# Tuning a nanobody against an XRE family regulator

An arginine stands out on one helix of this target, its long, positively charged side chain next door to an oily leucine. The target is a putative XRE family transcriptional regulator from Alicyclobacillaceae, and the binder is a nanobody. Every structure and effect below is computed, so treat them as plausible predictions that no experiment has checked.

Target sequence: MIKCHLSKLIGKHKHSLADVHRLTGLSRATLHRLYHETNDAIRYETIKKLCSLYRCQVVDLIKWIPDNKVNDENGQTDSVPGMP

Starting nanobody: ELQLVESGGGLVQAGGSLTVSCAASGDVDRIIAMGWSRQAPGKERELVAEINIFGTINYADTVKGRFTISRDNAKNTLYLQMNSLKPEDTAMYYCAAELLGSPRPGFNHWGQGTQVTVSG

Here is the predicted structure of the unmutated complex.
Amino acid sequence: MIKCHLSKLIGKHKHSLADVHRLTGLSRATLHRLYHETNDAIRYETIKKLCSLYRCQVVDLIKWIPDNKVNDENGQTDSVPGMP
Amino acid sequence: ELQLVESGGGLVQAGGSLTVSCAASGDVDRIIAMGWSRQAPGKERELVAEINIFGTINYADTVKGRFTISRDNAKNTLYLQMNSLKPEDTAMYYCAAELLGSPRPGFNHWGQGTQVTVSG
């Protein structure tokens, strides 16, 4: 799965979605989709703006999590053969 | 530490124009937004205009079409061009900045202010 960490970044800086809209100009609809992880795509410009705002790397905003590792973020491990 | 120093205030006739400036120095790399607020005697400070690091601008309704905010990133200087000035625009004008890493969102650093007085 692709995990988007926008909610974590916003929380770390004590921002709201209104603050991010004000600070980046990204539409409220775009920010709501990213925050709630209901999007299936993200523009490079959106990545650039959010990483520029929060002084972070792309990996701090979005991560690929292999299907055999999904439960590790929840404190559980399930084995899936064939994954490193 | 971030320092903000305003200049360019003064007395102007109603209908006239004035530009105020704000020079930023010190912690300028942490700036994520800048803006202008104003405070008339006996009134609360109100937002006039703001601009973020991507050039997105917001104006208060009371100044839209008359005021223009701009930023020169090479000089770390913020400008407010004020046209069609009214007596109601009379106030102390404060430069403000929002720094990333502050404990609260919003403008958290302020200059000393520059007085704008509109007569007529």

Numbering is sequential along each chain, without an antibody scheme. Replacements are always in the binder, and each candidate is compared with the parent sequence, the best design so far. The starting nanobody has no reliably modelled position on the target, so its contacts are unknown.

## N52D and I53F

In CDR2, binder Asn52 becomes a negatively charged aspartate and Ile53 a bulkier phenylalanine. The pair is predicted to destabilize the complex. The pose remains uncertain, and the effects of charge and size cannot be separated.

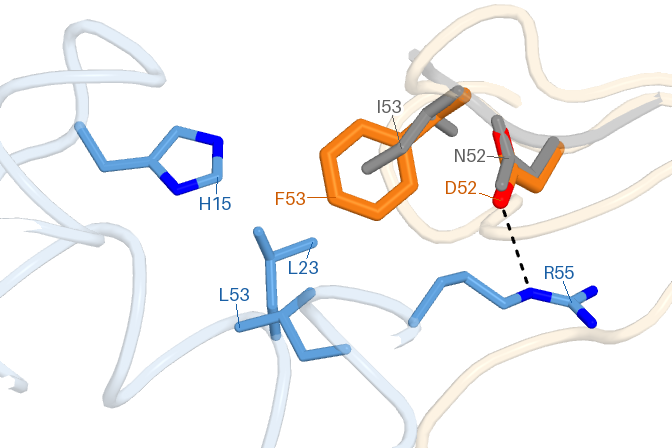
N52D and I53F, with the old binder laid onto the new pose, old side chains in gray, new ones in orange, and target His15, Leu23, Leu53 and Arg55 in blue. Here and below, any dashes link polar atoms that lie close in one sampled model; the text goes by what most predictions agree on, which may be fewer bonds.

## P105G

Glycine replaces binder Pro105 in CDR3, and the modelled interaction gets weaker. No contacts can be assigned, but proline restricts the backbone while glycine frees it, so the loop may lose a useful shape.

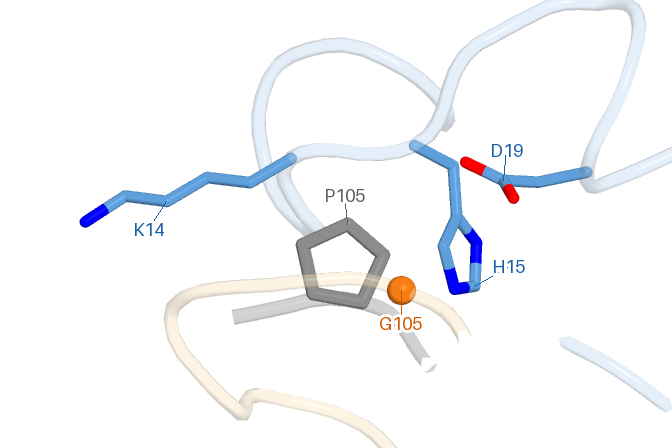
P105G beside target Lys14, His15 and Asp19.

## E98Q

Binder Glu98 in CDR3 becomes glutamine, similar in size but neutral. This is predicted to be harmful. Even without a dependable pose, such a close substitution suggests that the negative charge matters.

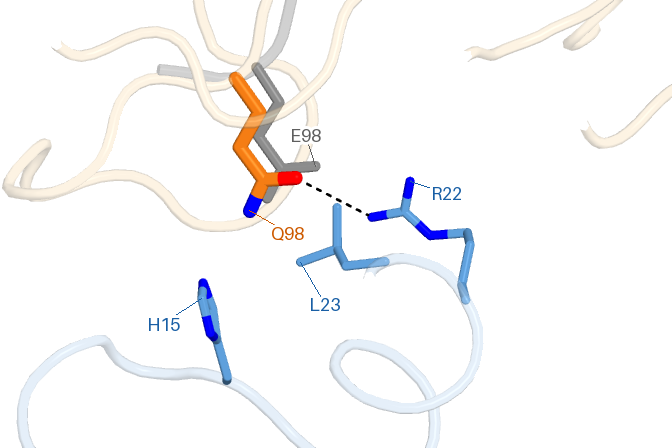
E98Q with target His15, Arg22 and Leu23.

## G101A

Adding a methyl group to binder Gly101 in CDR3 is predicted to destabilize the complex. Placement is still unresolved. The loop may need a bend or a tight fit that glycine allows more easily.

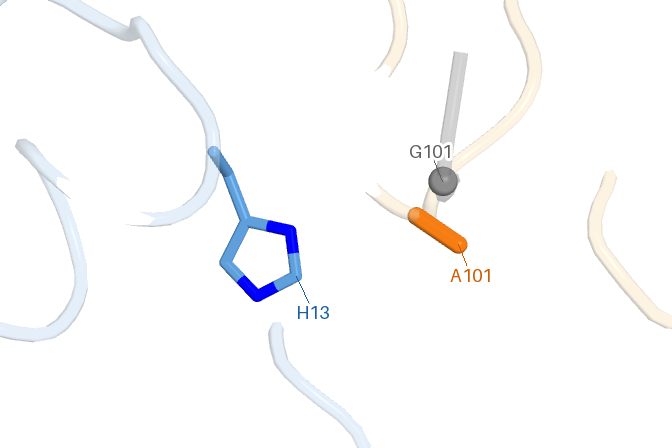
G101A near target His13.

## I53V

Valine shortens binder Ile53 by one carbon while keeping the branch next to the backbone. The modelled interaction weakens. Lost hydrophobic surface is a possible cause, though there are no trustworthy contacts to confirm it.

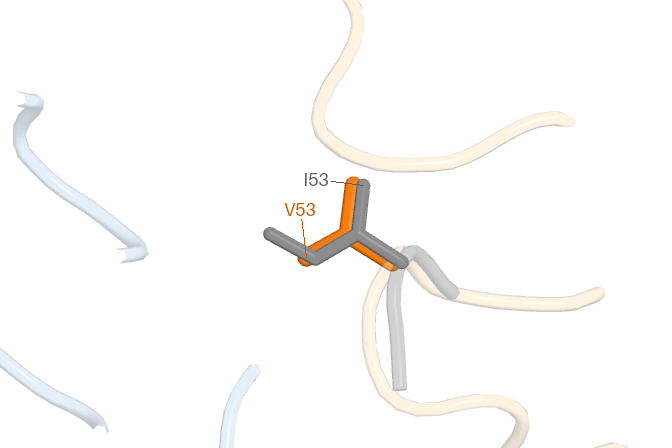
I53V, with the old binder laid onto the new pose and no target residue close enough to draw.

## F54P and L100A

Binder Phe54 in CDR2 becomes proline, and Leu100 in CDR3 becomes alanine. Together they are predicted to be harmful, and the pose stays undefined. Both remove nonpolar bulk, and proline also constrains the backbone, so either could be responsible.

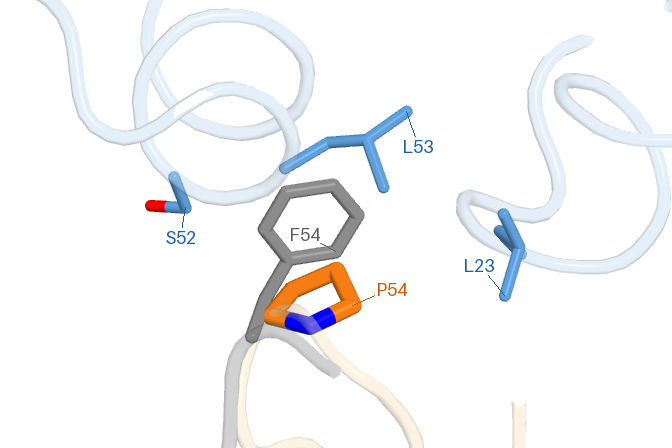
F54P, with the old binder laid onto the new pose, near target Leu23, Ser52 and Leu53.

## F54A

This candidate changes binder Phe54 alone, trimming it to a methyl group. The modelled interaction gets weaker. That points to a role for the ring, although its partners cannot be identified here.

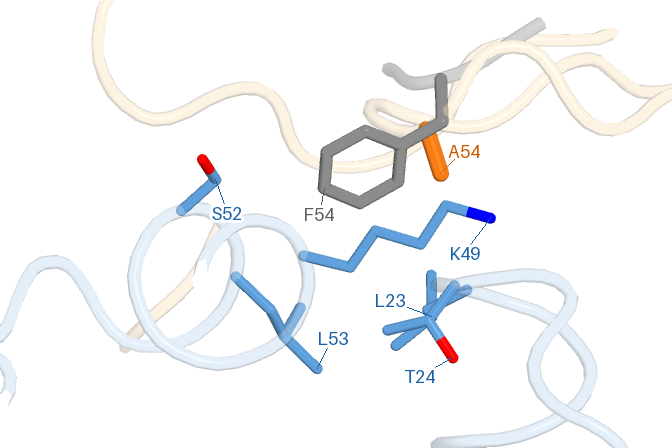
F54A with target Leu23, Thr24, Lys49, Ser52 and Leu53.

## T56S

Serine keeps the hydroxyl of binder Thr56 in CDR2 and drops its methyl. The replacement is predicted to be harmless but brings no gain, so it is not kept. The pose is still unclear, and the methyl seems to contribute little.

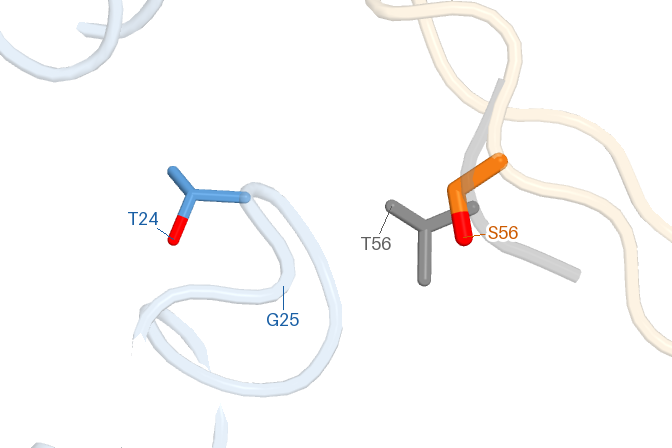
T56S beside target Thr24 and Gly25.

## F54I

Isoleucine puts a branched hydrophobic side chain in place of the ring of binder Phe54. It is predicted to destabilize the complex, again without a settled pose. Taken with the alanine result, this suggests that the position needs phenylalanine's size or flat shape as well as its oiliness.

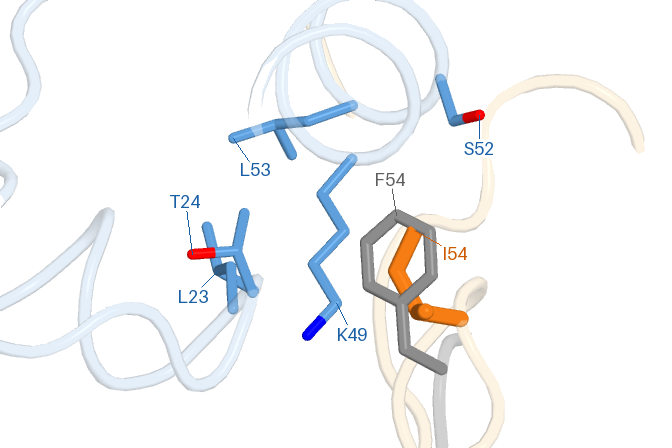
F54I among target Leu23, Thr24, Lys49, Ser52 and Leu53.

## I53L and L100I

Binder Ile53 and Leu100, neither with known contacts, each become the other's isomer. The pair is predicted to stabilize the complex, and this candidate succeeds the starting nanobody as the parent sequence.

A defined pose now emerges. Binder Leu53 rests against target Ser52, while binder Ile100 nestles against target His13, Tyr54 and Arg55. Only the branching changes, so a better fit in shape is the likely reason, but neither replacement can be credited alone.

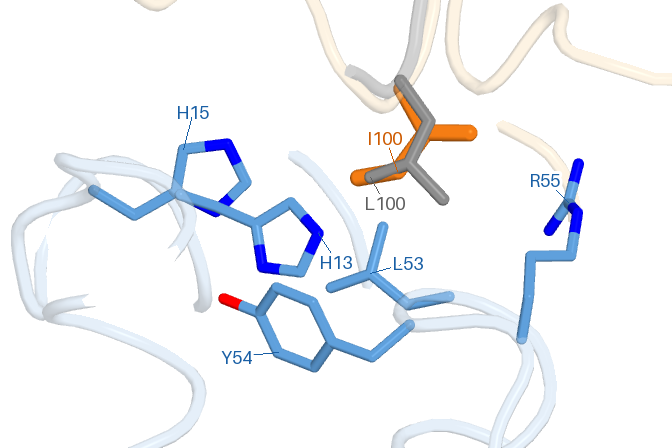
L100I with target His13, His15, Leu53, Tyr54 and Arg55.

## V28T

Binder Val28 in CDR1, which makes no consistent contact with the target, becomes the similarly shaped but polar threonine. The modelled interaction is about unchanged, and valine stays. Thr28 does not engage the target either, which probably explains the tolerance, although binder Ile100 loses its contact with target Arg55.

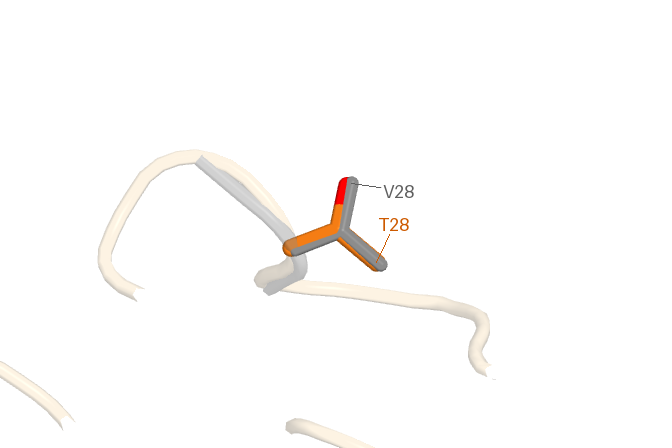
V28T, with no target residue near enough to show.

## D29L and I100T

Binder Asp29 in CDR1, whose backbone hydrogen-bonds to target Arg55, becomes leucine. Binder Ile100, lying against target His13, Tyr54 and Arg55, becomes threonine. The modelled interaction gets far weaker, and the nanobody can no longer be placed reliably. A smaller, polar residue at 100 may cover the target's rings poorly, but Leu29 could share the blame.

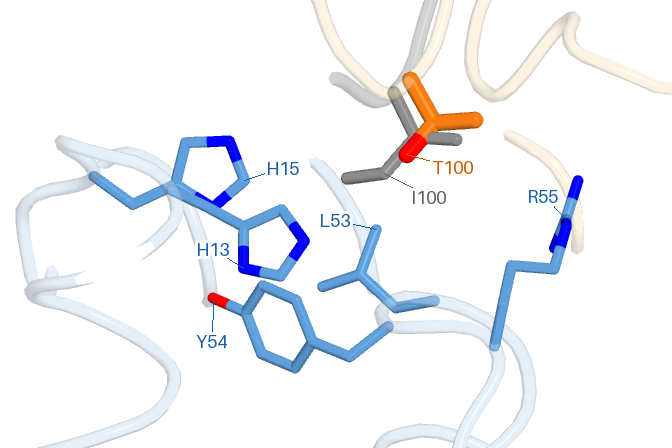
I100T near target His13, His15, Leu53, Tyr54 and Arg55.

## E50A and L53K

In CDR2, alanine replaces binder Glu50, which touches target Arg22, and lysine replaces binder Leu53, which touches target Ser52. This is predicted to be very harmful, and the defined pose disappears. Both replacements make the binder more positive, which may be unwelcome at a site carrying target Arg22, Lys49 and Arg55. Lost packing could also contribute.

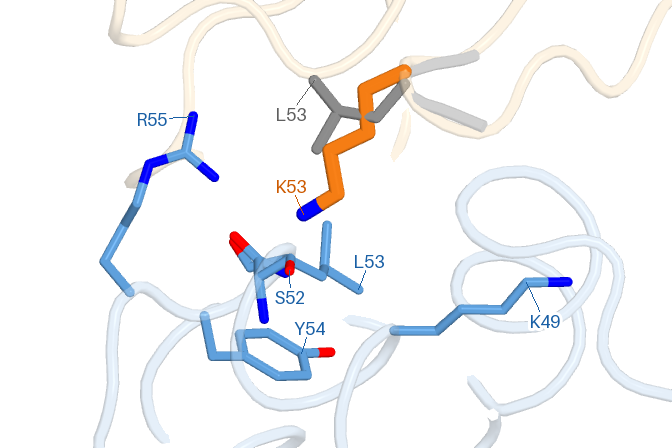
L53K, laid onto the earlier design's pose, with target Lys49, Ser52, Leu53, Tyr54 and Arg55.

## T56N

Binder Thr56, which leans on Gly25 in a target loop, becomes asparagine. The modelled interaction gets stronger, and the replacement joins the parent sequence.

Asn56 hydrogen-bonds to the backbone of target Gly25, and elsewhere binder Glu50 gains a salt bridge with target Arg22. Glycine leaves its backbone accessible, and asparagine's amide plausibly reaches it better than the shorter hydroxyl side chains of threonine and serine.

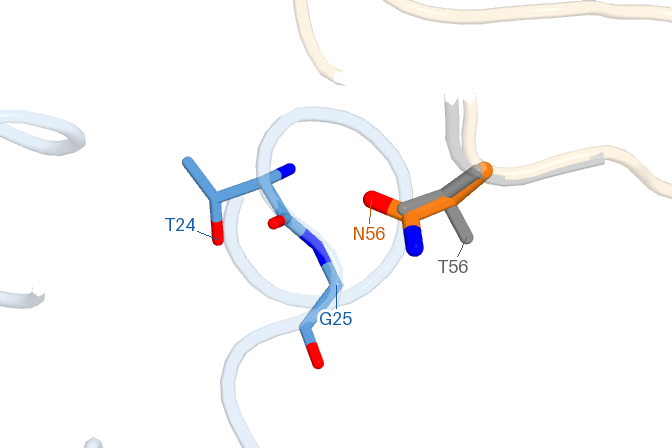
T56N next to target Thr24 and Gly25.

## F54T and P105R

Binder Phe54, now lying across target Thr24, Lys49 and Ser52, becomes threonine. Binder Pro105, against target Asp19, becomes arginine. The pair is predicted to destabilize the complex greatly, leaving no credible pose.

Arginine might look like a natural partner for target Asp19, but this candidate gives up both an aromatic ring and a loop constraint. The earlier single replacements suggest that each loss may be costly.

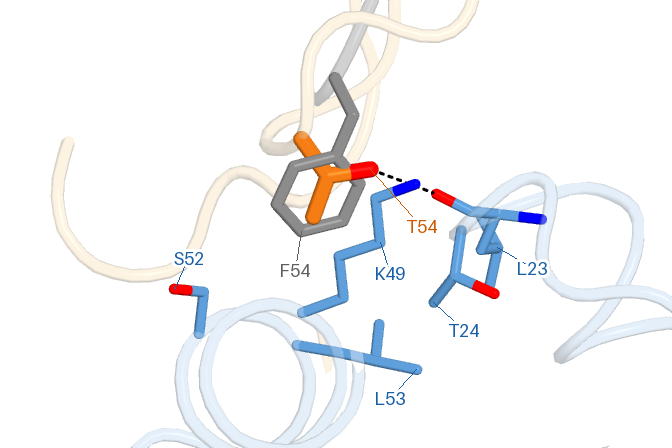
F54T with target Leu23, Thr24, Lys49, Ser52 and Leu53.

## D29F and A33N

In CDR1, phenylalanine replaces binder Asp29, with its backbone hydrogen bond to target Arg55. Asparagine replaces binder Ala33, which only grazes target Arg22 and Leu23. The combination is predicted to be helpful, and both are carried forward.

Phe29 keeps the backbone bond, which needs no particular side chain, and Asn33 sits against target Leu23. The longer side chain at 33 may fill a gap, although its contribution is not isolated. The gain comes despite binder Glu50 losing both its packing and its salt bridge with target Arg22.

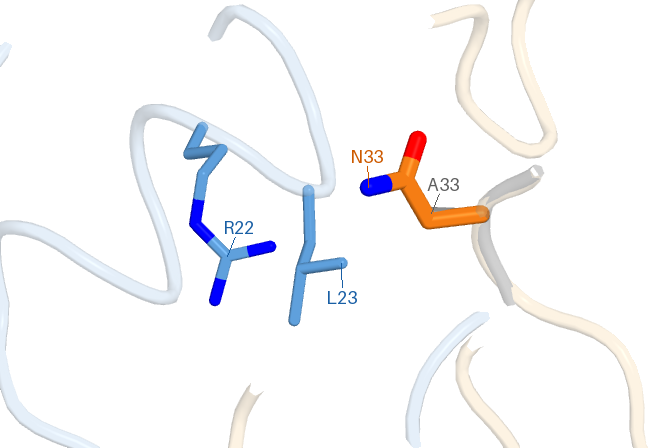
A33N beside target Arg22 and Leu23.

## N108L

Binder Asn108 in CDR3 has no lasting contact with the target and becomes leucine. This is predicted to stabilize the complex and is kept. Leu108 has no steady target partner either, so the contacts do not explain the gain.

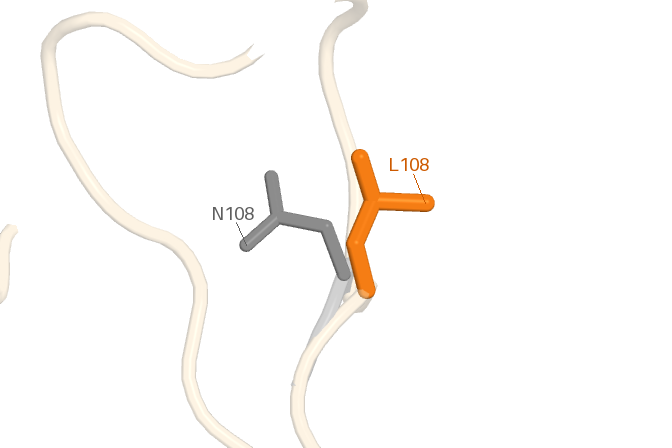
N108L, with no target residue within drawing range.

## What the predictions favor

The last candidate is the best overall, carrying D29F, A33N, I53L, T56N, L100I and N108L. Its modelled interaction is far stronger than the starting nanobody's, and its interface is confidently predicted.

Final sequence: ELQLVESGGGLVQAGGSLTVSCAASGDVFRIINMGWSRQAPGKERELVAEINLFGNINYADTVKGRFTISRDNAKNTLYLQMNSLKPEDTAMYYCAAELIGSPRPGFLHWGQGTQVTVSG

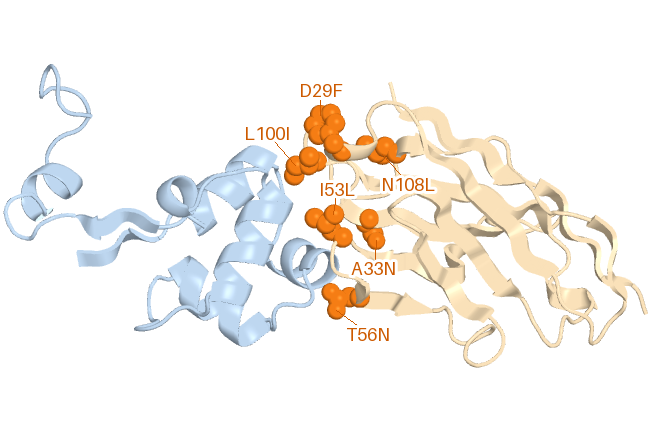
The final complex, with the target in pale blue, the binder in pale orange and side chains that differ from the start as orange spheres.

The predictions favor closely fitted nonpolar side chains. In CDR2, that means an aromatic Phe54 across target Thr24, Lys49 and Ser52, with binder Leu53 against target Ser52. In CDR3, Ile100 meets target His13, Tyr54 and Arg55, and a rigid Pro105 meets target Lys14, His15 and Asp19. CDR1 adds Ile32 against target Leu23 and Leu53, with the polar binder Asn33 also covering target Leu23.

Around this packing, they favor an acid at binder position 98, whose salt bridge with target Arg22 may explain the E98Q result. Amides suit the target's accessible backbone: binder Asn52 bonds to it at Arg22 and Leu23, and binder Asn56 at Gly25. Binder position 29 holds target Arg55 through a backbone hydrogen bond, while binder Gly101 and Leu108 are preferred for reasons the contacts leave open.

The predictions argue against shrinking binder positions 53 or 54, neutralizing Glu98 or replacing Pro105. With less certainty, because the evidence comes from paired replacements, they also disfavor a small or polar residue at 100 and extra positive charge in CDR2.